Designing a minibinder against a DUF126 domain-containing protein

The target is a DUF126 domain-containing protein from Acidimicrobiia bacterium.

Target sequence: MVRYGSTPIIPGEAQGSSLVLDQPLSWWGGVDPVTGTVIDRNHPRRGTCLTGRILILPHGRGSSGGSAVLAESMRLQTAPSALILREVDPILVVGVAAGMELYENTTCPLLVADSVYHRLSTNRPTRVYRDGTIEQS

Starting binder sequence: MKEELKELMKIVEKMIERVAEKGNKEKEKIYVELYDLLLEALKEGKSPEEIAEIIKDFYKENFNN

A model of the two together, with the target as the first chain:
Amino acid sequence: MVRYGSTPIIPGEAQGSSLVLDQPLSWWGGVDPVTGTVIDRNHPRRGTCLTGRILILPHGRGSSGGSAVLAESMRLQTAPSALILREVDPILVVGVAAGMELYENTTCPLLVADSVYHRLSTNRPTRVYRDGTIEQS
Amino acid sequence: MKEELKELMKIVEKMIERVAEKGNKEKEKIYVELYDLLLEALKEGKSPEEIAEIIKDFYKENFNN
Repeated sequence: MVRYGSTPIIPGEAQGSSLVLDQPLSWWGGVDPVTGTVIDRNHPRRGTCLTGRILILPHGRGSSGGSAVLAESMRLQTAPSALILREVDPILVVGVAAGMELYENTTCPLLVADSVYHRLSTNRPTRVYRDGTIEQS
Repeated sequence: MKEELKELMKIVEKMIERVAEKGNKEKEKIYVELYDLLLEALKEGKSPEEIAEIIKDFYKENFNN
């Protein structure tokens, strides 16, 4: 069991299998909110389902429409269980905030793990806590 | 960009309505401020990068947990 500290932007608790994306992802045009799947034809993870994962990525890609797609993913229960970013990404922050404010029983903690980002492993049991602690087995 | 920004503003409007229904005056003021910043950005024709910075700075200033 390894523990890392991070900065919670949207605090909460979640657990799931980690999924590390080596490249940024745009929710606008790159994620299908119905299936929870990466649909960007040029993304290395095309075809991968994000639903329920502890998703680890450097940041999103810059379309403000991505907030709406992420919020819709939360409404449809296809969103990741949590987001761990290398850097603050306000489009994703607004997307999660909107999903939580607009819809009942939706959560998606969002953490920034700048200094420890590169130590996080893919496909590992992972928990996140309200204080920004990340545990991986 | 103008259409994408208008869609984001519609989302923020819905957030304002929801928090007002719940009686959360603090969040209501915060999201009204966000709406006003985005409206200004729309009027000024701000770039996608500039809009992302506005939202980033807004969240840092208003949410510290």

Every structure and binding effect described here is inferred by computation, and none is measured.

1. The first candidate changes the binder by M1->L + I11->L + K22->N + Y31->V. The starting design cannot be placed reliably on the target, so the old residues have no assignable partners. Predicted affinity stays about the same. The candidate's placement is also uncertain, and the starting design remains the incumbent, the design on which further changes are made.

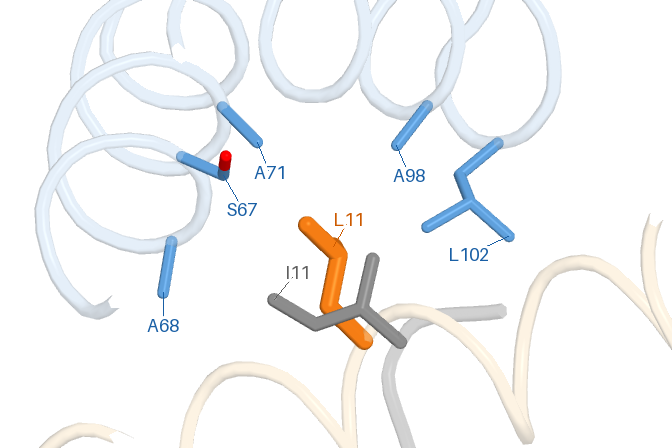
The binder's I11->L near target S67, A68, A71, A98 and L102, with the old side chain gray, the new one orange and target residues blue. Here and below, any dashes link polar atoms that lie close in one sampled model; the discussion ignores those that don't recur across predictions.

2. Next comes E4->D + V19->F + K56->L + N65->T, again at positions without defined contacts. This candidate is predicted to bind much like the incumbent. No dependable binding mode emerges, and the changes are dropped.

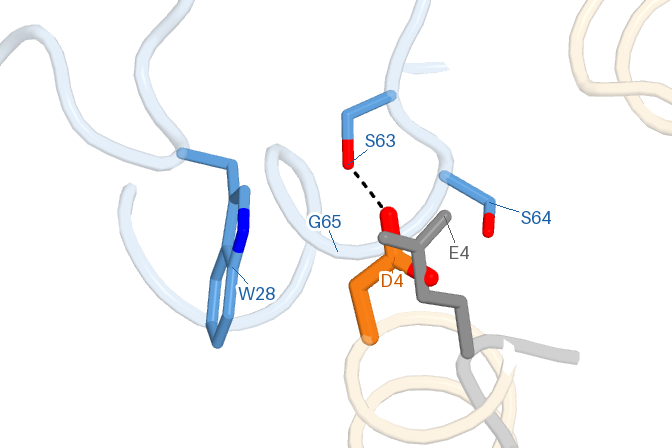
E4->D with target W28, S63, S64 and G65.

3. Y59->F removes a hydroxyl from an aromatic residue in helix 3 that has no assigned partner. Predicted affinity rises sharply, and the candidate becomes the incumbent. The binder now takes up a defined position, with F59 against target I9, V93 and A97. This nonpolar patch probably prefers a bare ring, since burying a hydroxyl without a hydrogen-bond partner is costly.

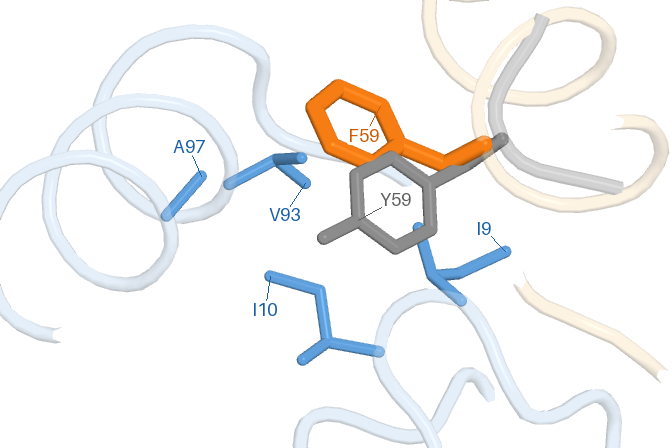
Y59->F with target I9, I10, V93 and A97.

4. E4->D + R18->A + K27->R + F63->I spans all three helices. Binder E4 touches target S63, R18 contacts target L102 and E104, K27 pairs with target E101, and F63 rests on target P11. Predicted binding is essentially unchanged, so the incumbent stays. D4 hydrogen-bonds to target S64 and R27 keeps its salt bridge, while A18 and I63 only graze the surface. Gains and losses may cancel, or each may be small.

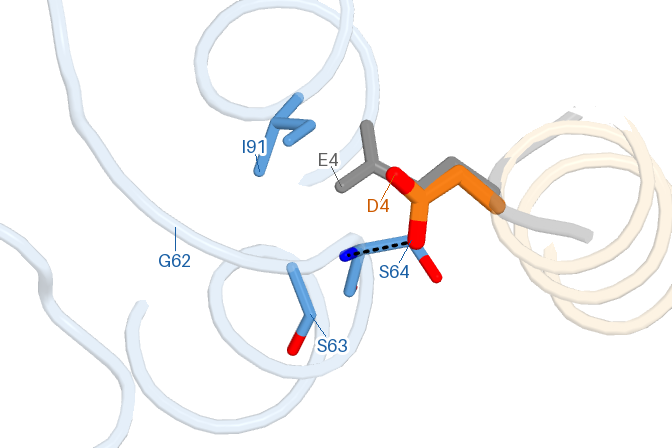
E4->D beside target G62, S63, S64 and I91.

5. I55->M replaces a helix 3 residue lying against target P90 and V93. The change is predicted to destabilize the complex and is discarded. M55 keeps both partners and binder L8 and I51 gain contact with target P90, but binder K60 loses target I9. The longer, more flexible methionine may shift how the helix sits.

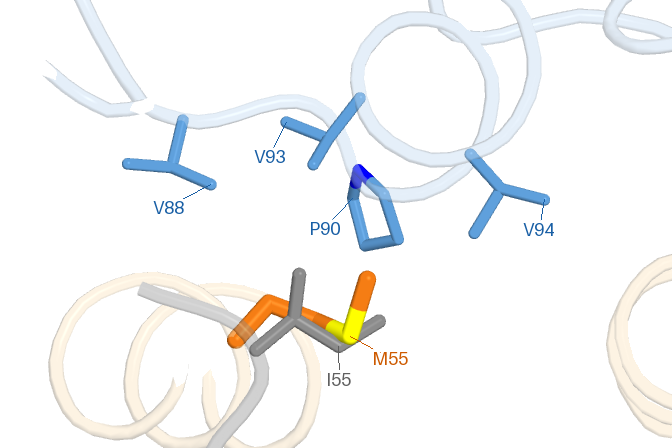
I55->M with target V88, P90, V93 and V94.

6. In R18->L + Y31->L + A52->E + K60->R, every old residue meets the target: R18 at L102 and E104, Y31 through a hydrogen bond to E101, A52 at P90, and K60 at T7 and I9. Predicted affinity falls steeply, and the incumbent stands. The candidate has no reliable placement. Removing two polar partners of target glutamates while adding an acid near target E87 could be responsible, but the effects cannot be separated.

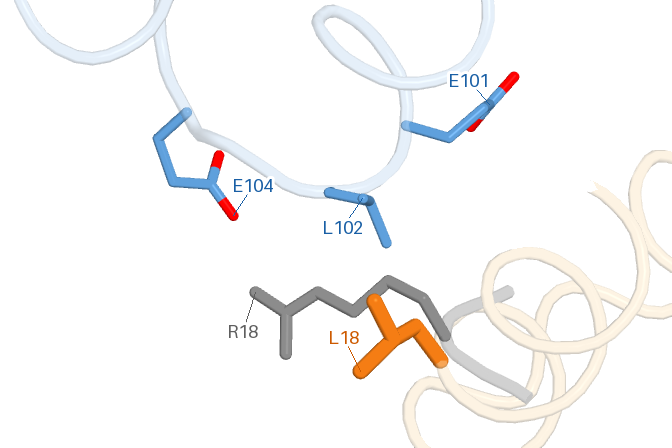
R18->L near target E101, L102 and E104.

7. M15->I alters a helix 1 residue that contacts target A97, A98 and E101. It is predicted to boost binding greatly and joins F59 in the incumbent. I15 touches the same residues, so the contacts alone do not explain the gain. A compact, branched side chain may fit more snugly over the two alanines and give up less freedom on binding.

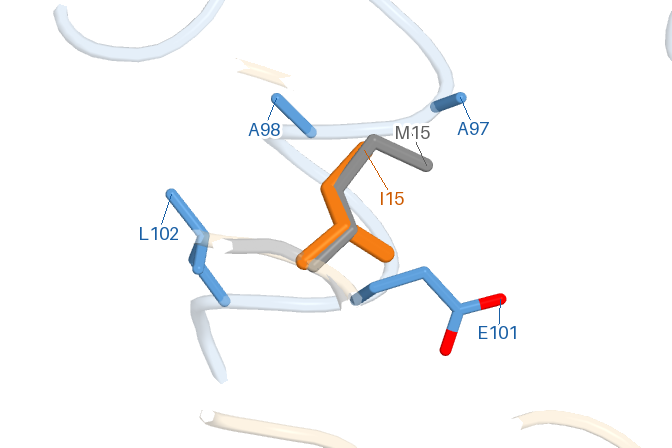
M15->I with target A97, A98, E101 and L102.

8. R18->K keeps the positive charge where arginine leans on target L102 and forms a salt bridge with target E104. The modelled interface is about as good as before, and R18 is retained. K18 touches L102 without making the bridge, while binder E4 gains a backbone hydrogen bond to target S64. The bridge seems either minor or easily offset.

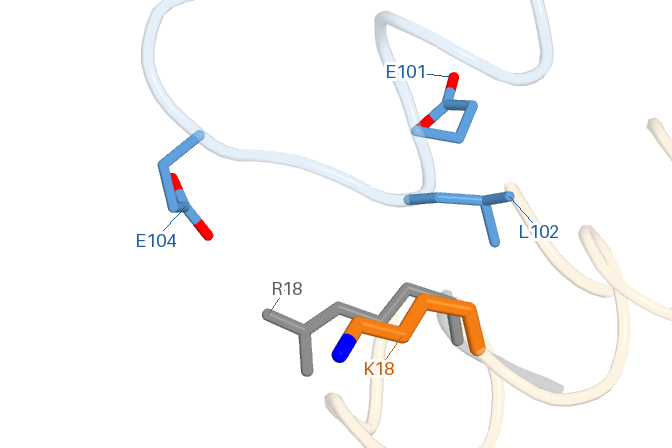
R18->K with target E101, L102 and E104.

9. A52->Q lengthens a helix 3 side chain that touches target P90. Predicted affinity holds roughly level, and the change is not adopted. Q52 keeps that contact, and both it and binder I55 now reach target V88. Extra contact here apparently brings little by itself.

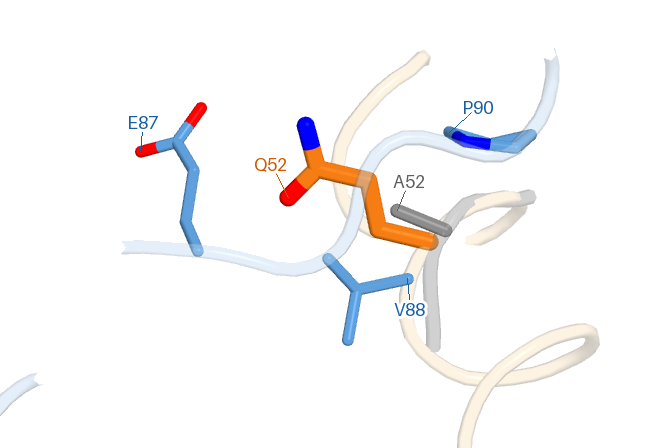
A52->Q beside target E87, V88 and P90.

10. E4->G + V12->L + K14->E + N65->Q replaces residues that only brush the target, at G62 to S64, V94, L102 and R130 respectively. The modelled interface deteriorates severely, and the set is rejected. L12 has no lasting contact, the others remain marginal, and binder R18 loses its bridge to target E104. Glycine may loosen helix 1, and E14 may draw R18 away, though neither change is tested alone.

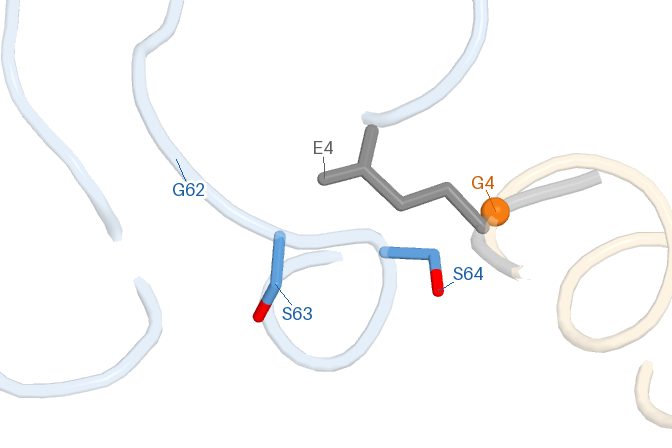
E4->G near target G62, S63 and S64.

11. I15->T puts a smaller, polar residue where isoleucine covers target A97, A98 and E101. The candidate is predicted to bind far worse and is set aside. T15 keeps only E101, and a new backbone hydrogen bond from binder E4 to target S64 does not compensate. The two alanines probably need a nonpolar cover that threonine cannot supply.

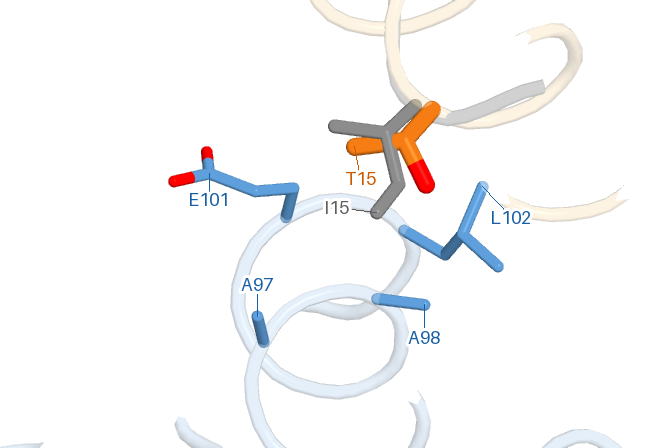
I15->T with target A97, A98, E101 and L102.

12. I15->V trims one carbon from the same isoleucine, over target A97, A98 and E101. This is predicted to diminish binding, so I15 stays. V15 no longer reaches A97, and binder K22 loses its salt bridge to target E104, although binder N65 gains a backbone hydrogen bond to target R130. The penalty is milder than with threonine, suggesting that both reach and nonpolar character matter.

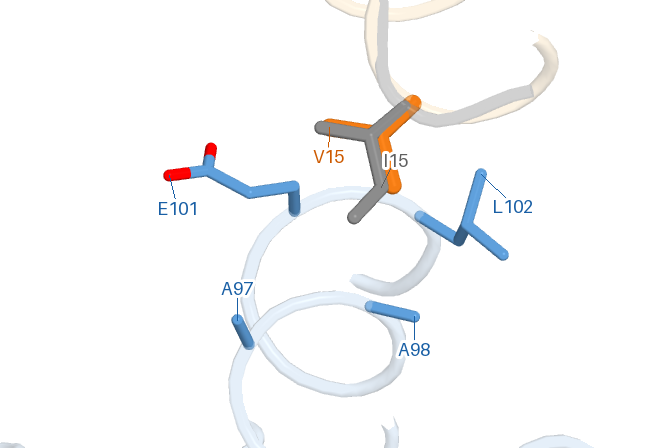
I15->V with target A97, A98, E101 and L102.

13. The next candidate carries K14->R + R18->V + K22->H + N65->F. Binder K14 and N65 skim target L102 and R130, respectively. R18 and K22 both pair with target E104, and K22 also hydrogen-bonds to the backbone of target E101. Predicted affinity falls a long way, leaving the incumbent in place. R14 and V18 lie against L102, H22 only grazes E101, and F65 finds no stable partner. Losing both bridges to E104 is a plausible cause, but it is not isolated.

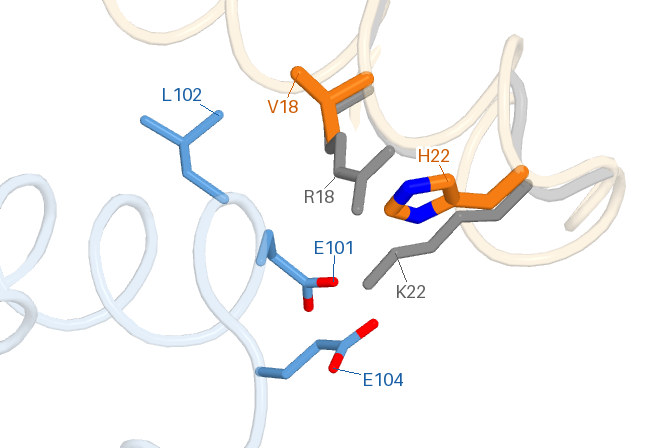
R18->V + K22->H with target E101, L102 and E104.

14. E4->M + K10->S + V19->Q + A52->K alters helices 1 and 3. Binder E4 lightly touches target G62 to S64, K10 has no regular partner, V19 contacts target E101, and A52 contacts target P90. The set is predicted to stabilize the complex, and all four changes enter the incumbent. M4 rests on target I91, Q19 hydrogen-bonds to the side chain and backbone of E101, and K52 forms a salt bridge with target E87 while lying along V88 and P90. S10 remains unengaged. Elsewhere, binder E7 gains a hydrogen bond to the backbone of target G65 and binder I51 reaches P90, whereas I15 loses target A97 and K22 loses its bonds to target E101 and E104. The new nonpolar and polar pairings probably outweigh these losses, but no single change can be credited.

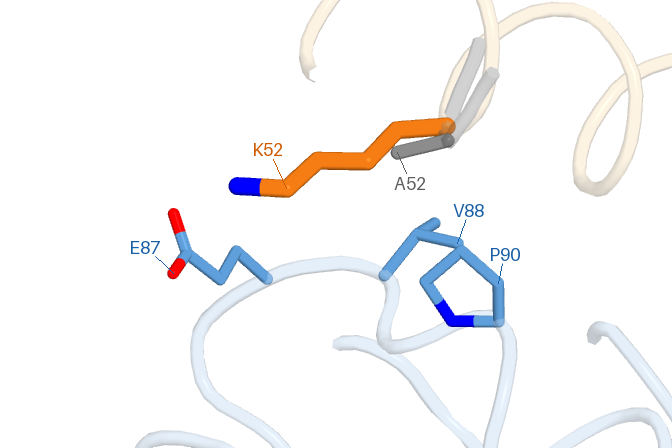
A52->K with target E87, V88 and P90.

15. I11->M changes a helix 1 residue seated against target A68 and V94. There is no appreciable shift in predicted affinity, and I11 is kept. M11 adds target S67 and several other binder residues gain contacts, while binder N64 loses target P11. The site appears to accept either nonpolar shape.

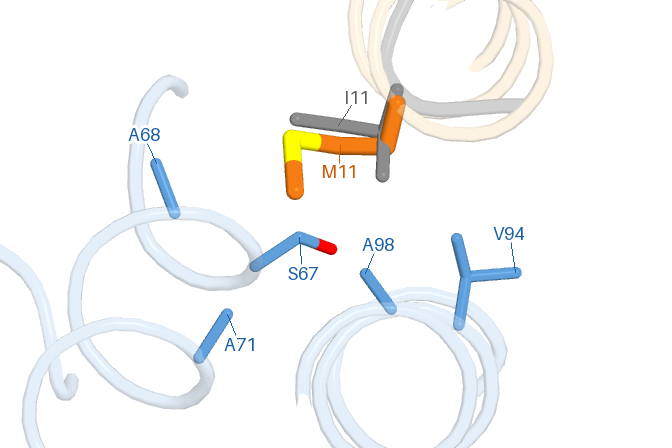
I11->M with target S67, A68, A71, V94 and A98.

16. I51->V shortens a helix 3 residue touching target P90. The candidate is predicted to bind about equally well and does not replace the incumbent. V51 still reaches the proline, so the extra carbon seems dispensable.

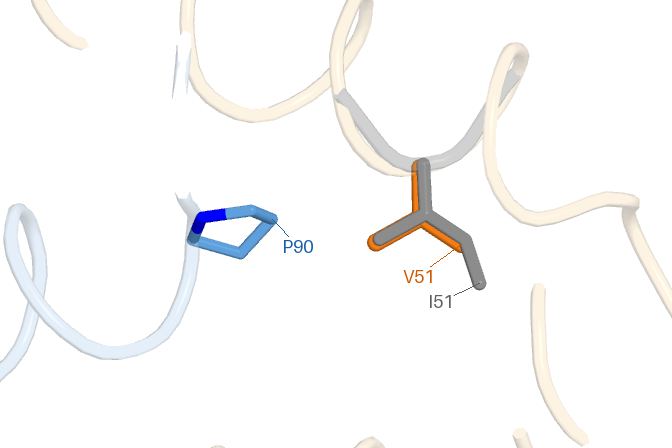
I51->V beside target P90.

17. R18->K returns, now in an incumbent whose arginine contacts target L102 without bridging to E104. The modelled interface is again little affected, and arginine stays. K18 preserves the L102 contact, probably because either side chain offers a suitable hydrocarbon stem.

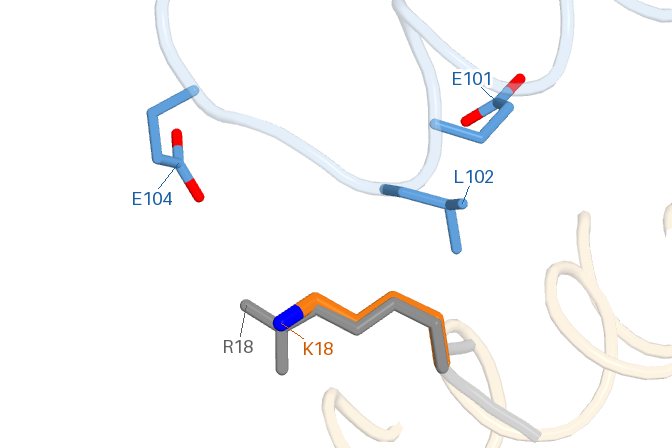
R18->K near target E101, L102 and E104.

18. E3->A + K14->Y + K52->I + F63->I replaces the lysine that meets target E87, V88 and P90. The other old residues touch the target only faintly: E3 at S63, K14 at L102, and F63 around I9 and P11. The combination is predicted to destabilize the complex severely and is dropped. No trustworthy placement remains. Loss of the E87 salt bridge may contribute, although earlier designs are placed on the target without it.

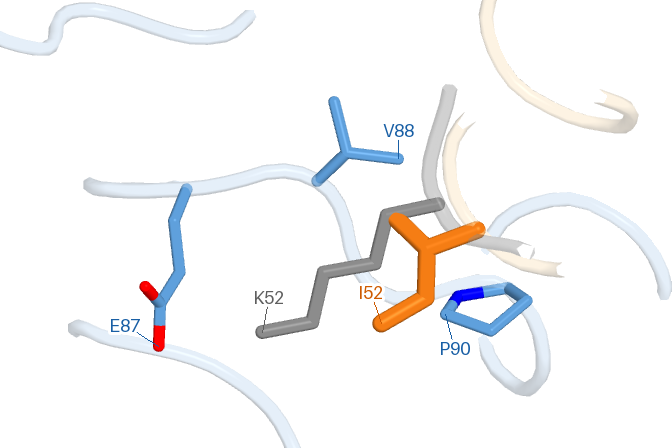
K52->I with target E87, V88 and P90.

19. In E3->D + M4->K + I15->L + K56->L, binder E3 skims target S63, M4 contacts target I91, I15 covers target A98, E101 and L102, and K56 lies on target V88. Predicted affinity falls drastically, and the incumbent is retained. The candidate cannot be positioned with confidence, so its contacts offer no explanation. A charge beside I91 and a differently branched residue at position 15 are both possible causes.

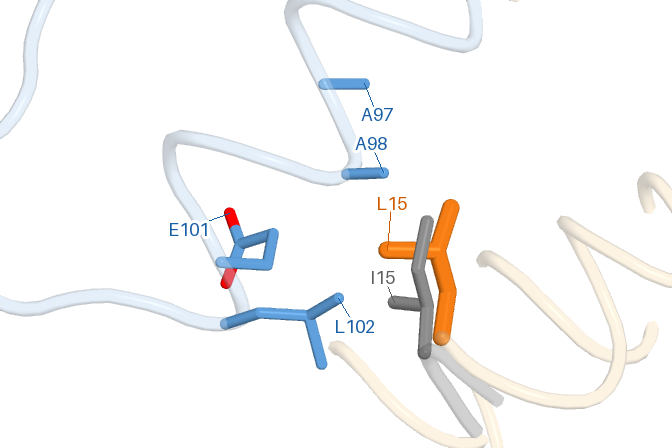
I15->L with target A97, A98, E101 and L102.

The best design is candidate 14, which differs from the start by E4->M + K10->S + M15->I + V19->Q + A52->K + Y59->F. It is predicted to bind far better than the starting design, and its interface is modelled with confidence.

Final binder sequence: MKEMLKELMSIVEKIIERQAEKGNKEKEKIYVELYDLLLEALKEGKSPEEIKEIIKDFFKENFNN

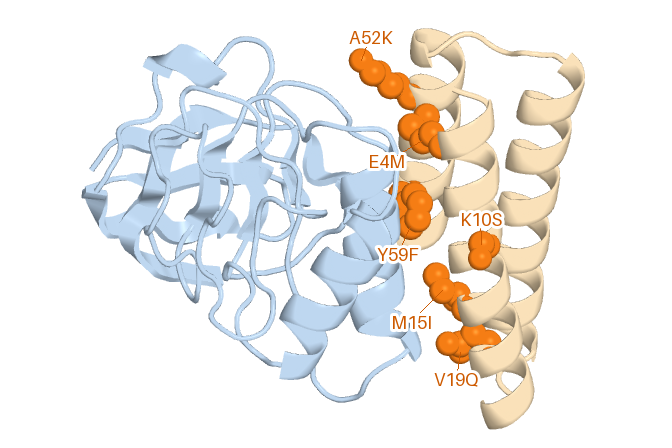
The whole final complex, with the target pale blue, the binder pale orange and side chains that differ from the start as orange spheres.

The predictions favor a binder that covers the target's nonpolar helical surface from P90 to L102 with closely fitting hydrophobic side chains. The clearest preferences are phenylalanine at binder position 59, against target I9, V93 and A97, and isoleucine at 15, over target A98 and its neighbors. Isoleucine is also preferred to methionine at 55. Binder M4, L8, I11 and I51 extend this surface, with methionine tolerated at 11 and valine at 51.

Around that core, the predictions favor partners for the target's acids: binder Q19, K27 and Y31 for target E101, and K52 for target E87, although the support comes from modelled contacts and combined changes. Position 18 takes arginine or lysine. The choices to avoid are tyrosine at 59, a smaller, polar or more flexible residue at 15, and, less certainly, combinations that strip partners from the target's glutamates or put glycine or lysine at binder position 4.